Interviewer: The target is a cupin type-2 domain-containing protein from Mesangiospermae, with this sequence: MPGGEKRIVRESPTSAYVRFKAGSVEPAHHHTFGHDLVVIKGKKKVWNLTKKESYGLVDGDFLFTPAGDVHRVKYLEDTEFFIRWDGHWDILLDEDLETARNAIDAELGVVDSEKRGGL

The starting minibinder is: QSLPLEELLILLPIFKKARKRGDPEQDRGLFNLIRRFADDIFRHGQITRKEYEEGMAELYRLAQ

Predicted complex (target, then binder):
């Protein structure tokens, strides 16, 4: 994923320490295997589009994402987390990056509508 | 270059800190993440039985 770095600790089941810079976006995607994560430091928001839920995660927060669940991520700060898949690591994209950025901006209100005209 | 034992030992203080929030579902999930990771590296010979047992004893102690 753009803006991400991964340090593999173990393969199959895959475990890694992952870093993303503030502002990074992971477009909606899914994995063949489910994964657990814990945030070591930082702040990220995860949308599980399959369950229609979202989660704000900071230091020490845990999240499990089931196999096949489609999820989108925004990194609100420089973030490091530890992640373990139940098997091998893969990424199966469901969304392009521009679509993801627009959806996130619309929800978080960081993109002004062009002309709101609300005066 | 990291050693698998060092990576396991990094996770234990994170669990301890997370426990103070008192969220049982979060605690169970993180406990299982750490235990499963420890099982993986032990079963594949990346840590000794003594190291595994000491790590698990600490994990269980923190879970009380």
């Amino acid at each position: 994923m753009p803006g991400g770095e991964k340090r593999i600790v173990r393969e199959s089941p895959t475990s890694a320490y992952v870093r993303f810079k503030a502002g990074s976006v992971e477009p909606a995607h899914h994995h063949t295997f489910g994964h657990d994560l814990v945030v070591i430091k930082g702040k990220k928001k995860v949308w599980n589009l399959t369950k229609k839920e979202s989660y704000g995660l900071v230091d020490g927060d845990f999240l499990f994402t089931p196999a096949g669940d489609v999820h989108r991520v925004k990194y609100l700060e420089d973030t490091e987390f530890f992640i373990r898949w139940d098997g091998h690591w893969d990424i199966l994209l469901d969304e392009d990056l521009e679509t993801a950025r627009n959806a996130i901006d619309a929800e978080l209100g960081v993109v002004d509508s062009e002309k709101r005209g609300g005066l | 270059q990291s050693l698998p034992l060092e990576e396991l030992l990094i996770l234990l203080p994170i669990f301890k800190k997370a426990r103070k929030r008192g969220d049982p579902e979060q605690d169970r999930g993180l406990f299982n993440l750490i235990r499963r990771f420890a099982d993986d590296i032990f079963r594949h010979g990346q840590i000794t039985r003594k190291e595994y047992e000491e790590g698990m004893a600490e994990l269980y102690r923190l879970a009380q």

Designer: Every structure and effect on binding here is a computed estimate, not a measurement.

Interviewer: Is it worth giving the binder tyrosine in place of Gln26, leucine in place of Gly29 and isoleucine in place of Asp40?

Designer: Probably not; binding is predicted to fall sharply. In the parent sequence, Gln26 hydrogen-bonds to the backbone of target Phe62, Gly29 grazes that residue, and Asp40 forms a salt bridge with target Arg84. The variant cannot be placed reliably, and no single change can be blamed.

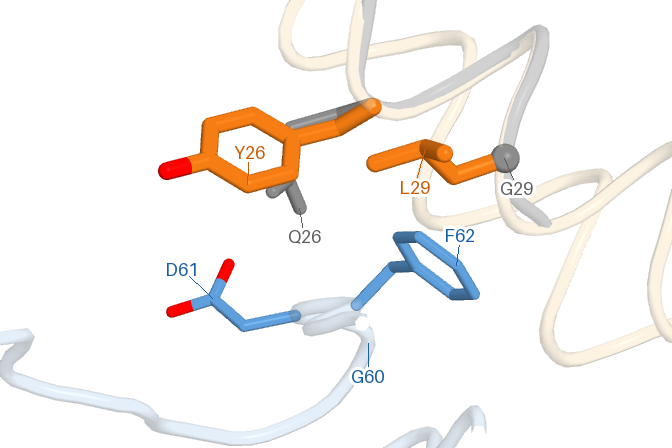
Tyrosine and leucine in place of Gln26 and Gly29, overlaid on the parent pose near target Phe62, with old side chains gray, new ones orange and target residues blue. Only one of the repeated predictions is pictured each time, with dashes for its possible hydrogen bonds; the text counts only contacts that most of the models share.

Interviewer: Does tyrosine in place of binder Arg36 weaken binding?

Designer: Yes, it is predicted to. Tyrosine still rests against target Arg84, but the salt bridge to target Asp36 disappears, and binder Leu33 loses touch with Arg84. The bulky ring may disturb nearby packing.

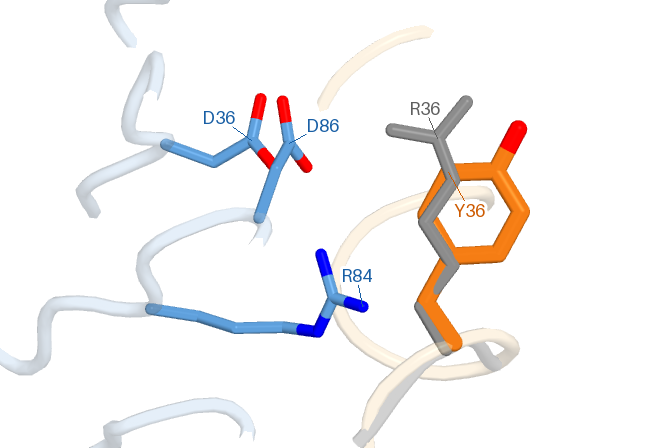
Tyrosine in place of Arg36, beside target Asp36 and Arg84.

Interviewer: How would binding shift with tryptophan in place of binder Phe37?

Designer: It would likely weaken. Phe37, on the second helix, nestles against target Val9, Ser15 and Phe82. With tryptophan, no dependable arrangement emerges, perhaps because the double ring is too large.

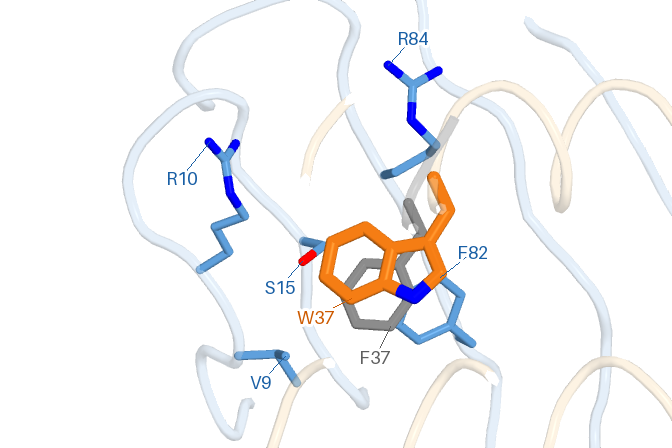
Tryptophan in place of Phe37, near target Val9, Ser15 and Phe82.

Interviewer: Are tyrosine in place of His44 and aspartate in place of Gln46 likely to make the binder stickier?

Designer: Yes, stickier by prediction. Tyr44 gives up histidine's hydrogen bond to target Arg10 but lies against both Arg10 and Pro13. In the binder's loop, Asp46 turns a glancing contact into a salt bridge with Arg10. Either could be responsible, and both enter the parent sequence.

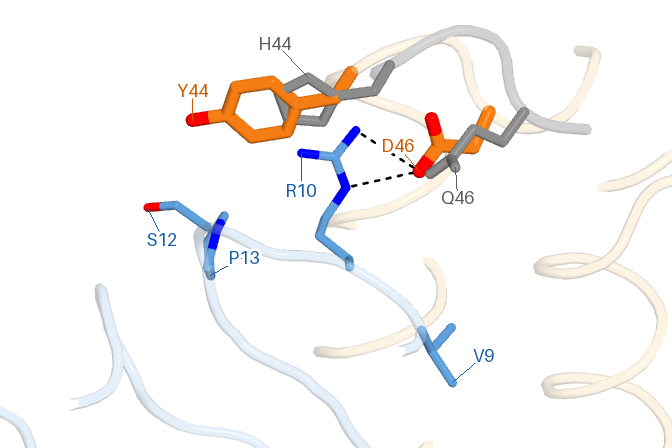
Tyrosine and aspartate in place of His44 and Gln46, near target Arg10 and Pro13.

Interviewer: What's the outcome for the binder of glutamine in place of Arg21, leucine in place of Arg28 and tyrosine in place of Phe37?

Designer: A predicted reduction in binding. Position 21 loses its salt bridge to target Asp61, while Tyr37 keeps target Ser15 and Phe82 but loses Val9. Position 28 makes no lasting contact either way, so the other two are likelier causes.

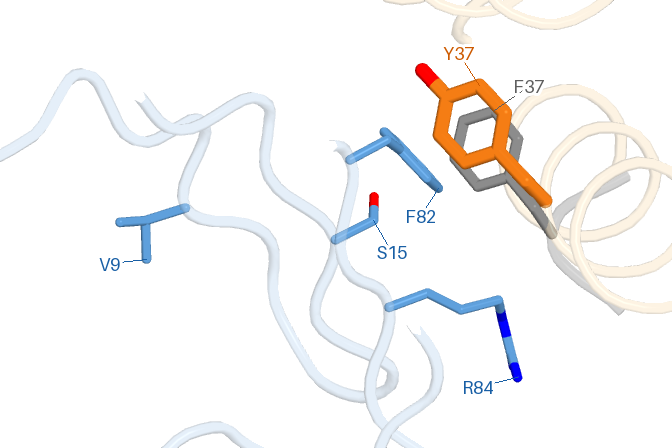
Tyrosine in place of Phe37, near target Val9, Ser15 and Phe82.

Interviewer: Would the binder benefit from methionine in place of Ala18, phenylalanine in place of Leu33 and glutamate in place of Asp40?

Designer: Probably not; a large loss is predicted, with no trustworthy pose. Ala18 sits against target Gly60, Asp40 pairs with target Arg84, and Leu33 fits among target Asp36, Leu37, Val38, Phe62, Phe82 and Arg84. Every replacement is larger, so crowding is plausible.

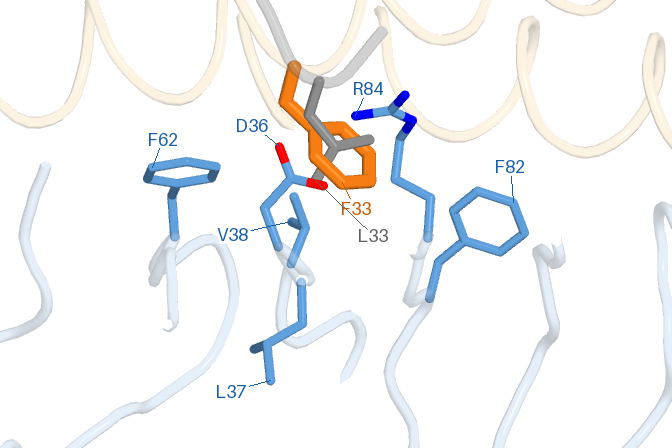
Phenylalanine in place of Leu33, among target Val38, Phe62, Phe82 and Arg84.

Interviewer: Does valine in place of binder Ile14 weaken binding?

Designer: No, predicted binding looks unaffected. The smaller side chain still reaches target Ile40 from the first helix, though binder Leu33 slips off target Arg84. The parent sequence keeps isoleucine.

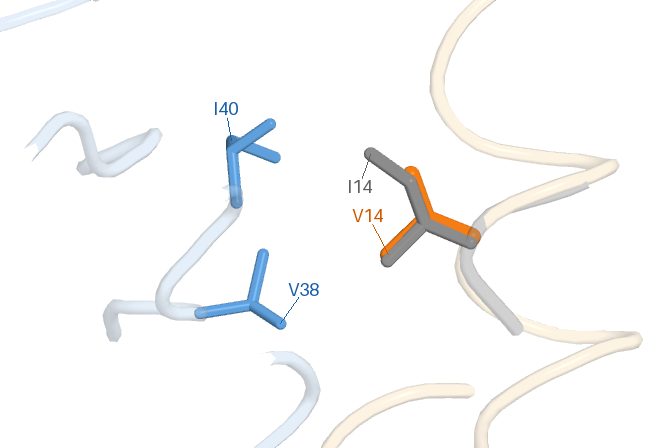
Valine in place of Ile14, near target Val38 and Ile40.

Interviewer: How would binding shift with leucine in place of binder Arg36?

Designer: No real shift is expected. Leucine keeps the contact with target Arg84 and drops the salt bridge to target Asp36. That bridge may be dispensable, or its loss offset by relieving repulsion between the arginines. Arg36 stays.

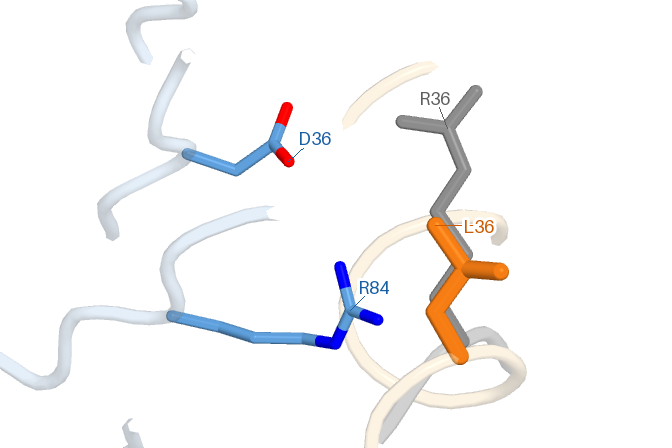
Leucine in place of Arg36, beside target Asp36 and Arg84.

Interviewer: Would methionine in place of Gln26 and glutamine in place of Arg36 make the binder stickier?

Designer: No, it is predicted to be less sticky. Met26 touches target Asp61 and Phe62 but loses the hydrogen bond to Phe62's backbone. Gln36 trades the salt bridge for a hydrogen bond to target Arg84, and binder Ala18 leaves target Gly60. The lost backbone bond may contribute.

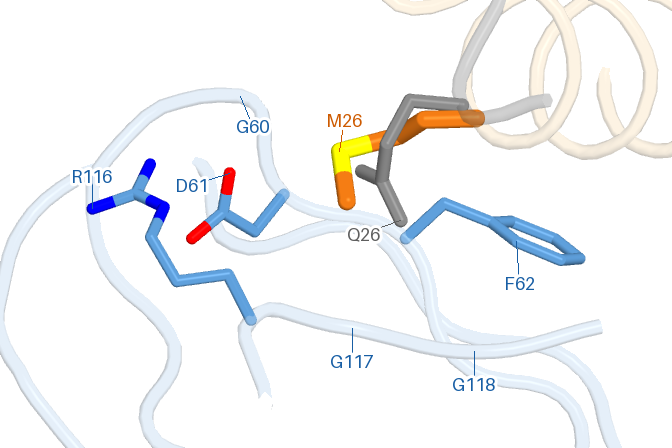
Methionine in place of Gln26, near target Asp61 and Phe62.

Interviewer: What's the binding outcome of valine in place of binder Gln26?

Designer: A large predicted reduction. Valine only brushes target Gly60 and Phe62, and binder Ala18 again leaves Gly60. It seems too short to make up for the missing hydrogen bond through packing.

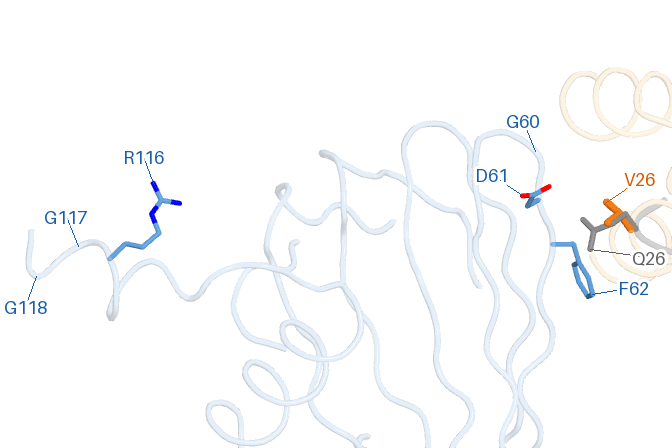
Valine in place of Gln26, near target Gly60 and Phe62.

Interviewer: I'm thinking about valine in place of Leu11, aspartate in place of Arg21 and serine in place of Asp46 for the binder. Worth it?

Designer: Probably not; predicted binding drops steeply. Val11 still meets target Phe82, but the salt bridges to target Asp61 and Arg10 both go, with Ser46 offering Arg10 a hydrogen bond instead. Losing those charge pairs could explain much of it.

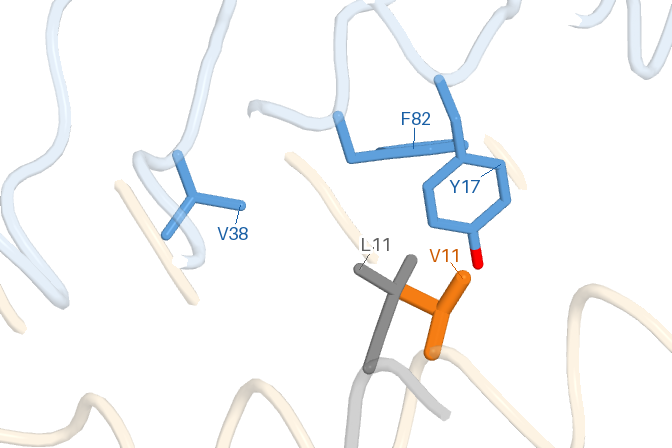
Valine in place of Leu11, near target Tyr17, Val38 and Phe82.

Interviewer: Do methionine in place of Glu7 and glycine in place of Phe37 weaken the binder's hold?

Designer: No, they are predicted to strengthen it. Met7 loses the salt bridge to target Arg7, keeps a backbone hydrogen bond with target Tyr17 and reaches target Phe82. Gly37 abandons the ring's packing, while binder Leu3 settles onto target Arg7, Val9 and Tyr17. That new packing may compensate. Both changes carry forward.

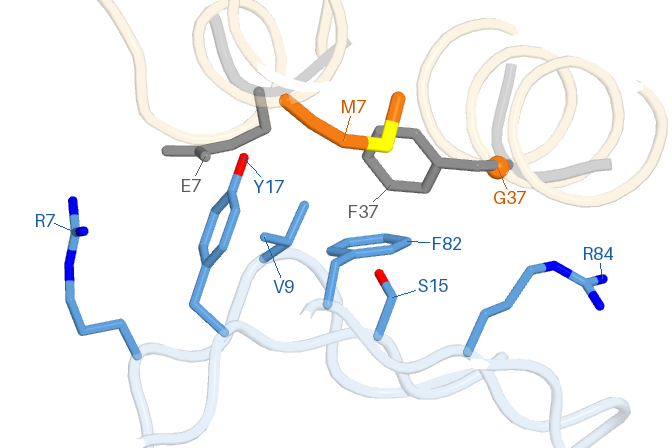
Methionine and glycine in place of Glu7 and Phe37, near target Val9, Tyr17 and Phe82.

Interviewer: How would binding shift with alanine in place of binder Arg36?

Designer: It is expected to stay about level. In this parent sequence, Arg36 merely leans on target Arg84, and alanine does likewise, suggesting the long side chain adds little. The change is not kept.

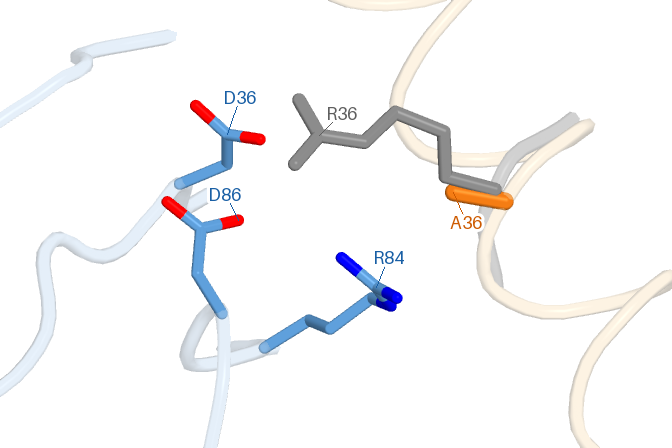
Alanine in place of Arg36, beside target Asp36 and Arg84.

Interviewer: Is aspartate in place of Arg36 likely to make the binder stickier?

Designer: Yes, a gain is predicted, and it joins the parent sequence. Aspartate also rests on target Arg84, without a salt bridge, so contacts alone don't explain it. A negative charge may simply suit that positive neighbor better.

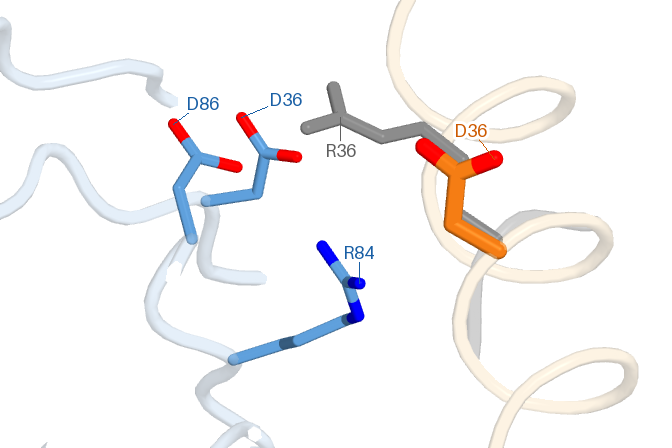
Aspartate in place of Arg36, beside target Asp36, Arg84 and Asp86.

Interviewer: What comes of giving the binder valine in place of both Leu11 and Ile14?

Designer: A large reduction in predicted binding. The valines still touch target Phe82 and Ile40, respectively, so the contacts offer no clear cause. Since Val14 alone is tolerated in an earlier parent sequence, suspicion falls on shortening Leu11, or both together.

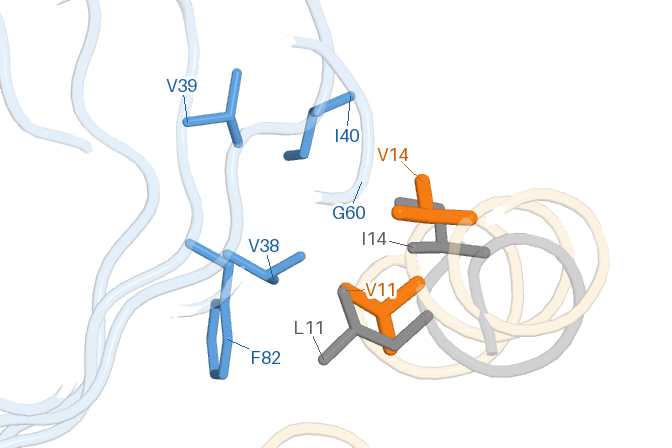
Valines in place of Leu11 and Ile14, near target Ile40 and Phe82.

Interviewer: Are methionines in place of Gln1 and Gln26, plus phenylalanine in place of Gly37, worthwhile for the binder?

Designer: Probably, yes; stronger binding is predicted. The restored ring fills in against target Val9, Ser15 and Phe82. Position 26 moves from target Asp61 and Phe62 to Gly117, Gly118 and Leu119 at the target's tail, while position 1 remains unengaged. All three carry forward, with their separate contributions unknown.

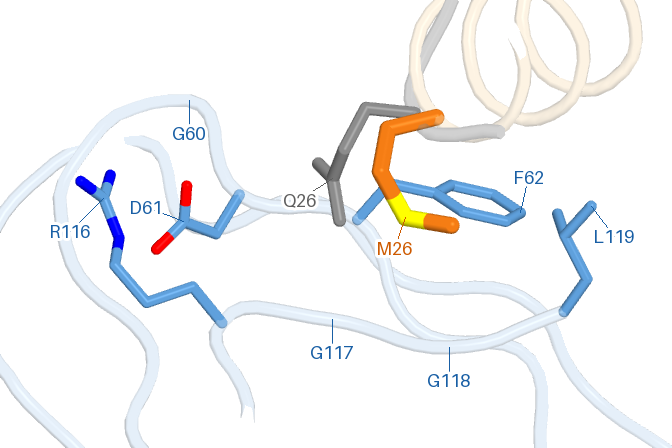
Methionine in place of Gln26, near target Phe62, Gly117, Gly118 and Leu119.

Interviewer: Do asparagine in place of Glu25 and serine in place of Leu30 weaken the binder's grip?

Designer: Yes, greatly, according to the prediction. Position 25 lets go of target Leu119, and serine only skims target Val38 and Phe62, where leucine packs. Uncovering that hydrophobic patch probably hurts, despite a new salt bridge between binder Lys17 and target Asp59.

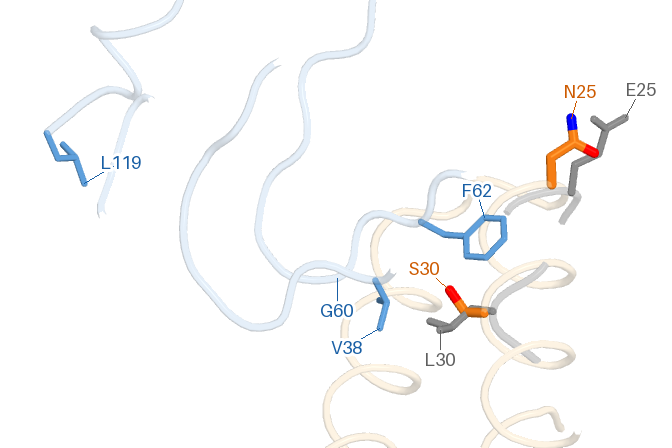
Asparagine and serine in place of Glu25 and Leu30, near target Val38, Phe62 and Leu119.

Interviewer: How would binding shift with proline in place of binder Arg21?

Designer: It is expected to weaken severely. Both the salt bridge to target Asp61 and a hydrogen bond to the backbone of target Arg116 vanish. Proline, lacking a backbone amide hydrogen, may also distort the first helix.

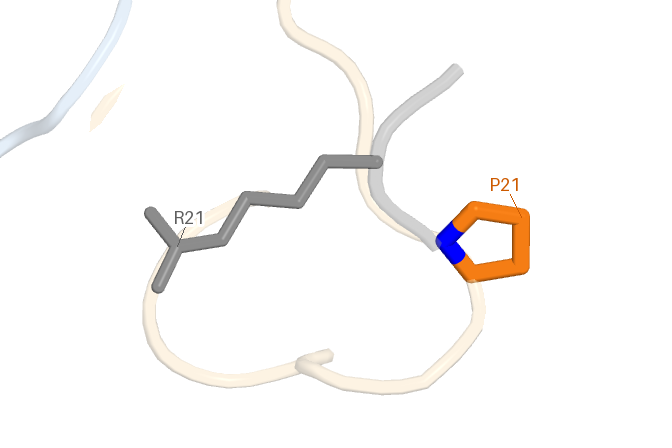
Proline in place of Arg21, with the parent binder overlaid on the variant's pose.

Interviewer: Would glutamine in place of Glu25 and tryptophan in place of Asp46 make the binder stickier?

Designer: No, far less sticky by prediction. Neither new residue holds a contact, so the packing against target Leu119 and the salt bridge to target Arg10 are lost. Bulk seems a poor substitute for charge here, though either change could matter.

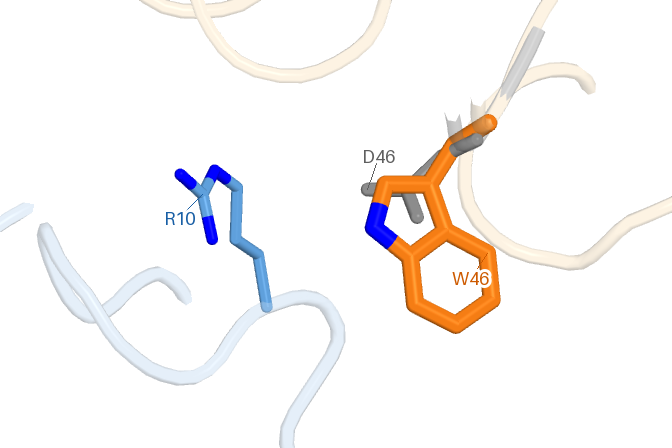
Tryptophan in place of Asp46, near target Arg10.

Interviewer: Which design comes out best overall?

Designer: The current parent sequence, with a confidently modelled interface and much better predicted binding than the start. It carries Met1, Met7, Met26, Asp36, Tyr44 and Asp46: MSLPLEMLLILLPIFKKARKRGDPEMDRGLFNLIRDFADDIFRYGDITRKEYEEGMAELYRLAQ

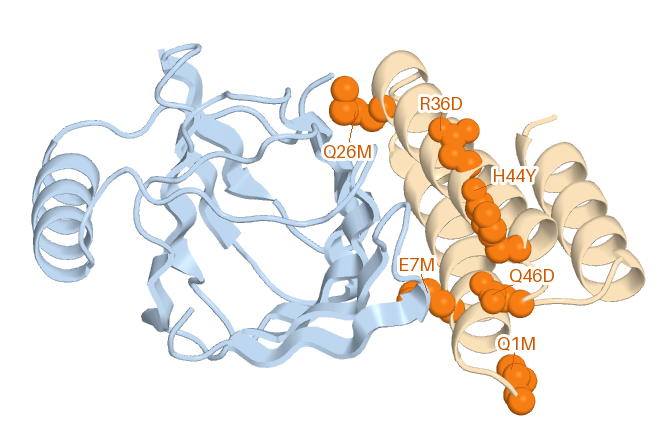
The final complex, with the target pale blue, the binder pale orange and side chains that differ from the start as orange spheres.

Interviewer: So what does this target want from a binder?

Designer: The predictions favor hydrophobic side chains across the target's strands. Binder Met7, Leu11 and Phe37 gather around target Phe82, binder Leu30 and Leu33 cover target Val38 and Phe62, and binder Ile14 meets target Ile40.

Around that core, they favor complementary charges: binder Arg21 for target Asp61, binder Asp40 for target Arg84 and binder Asp46 for target Arg10, with binder Tyr44 alongside. Aspartate also does best at binder position 36. Position 26 seems to need reach, whether glutamine's to a backbone hydrogen bond or methionine's to the target's tail.

In the binder, the predictions argue against proline at 21, valine at 26, tyrosine at 36 and tryptophan at 37. Less certainly, because the changes come in groups, they discourage shrinking Leu11 or Leu30, enlarging Leu33, or removing the acids at 25, 40 and 46.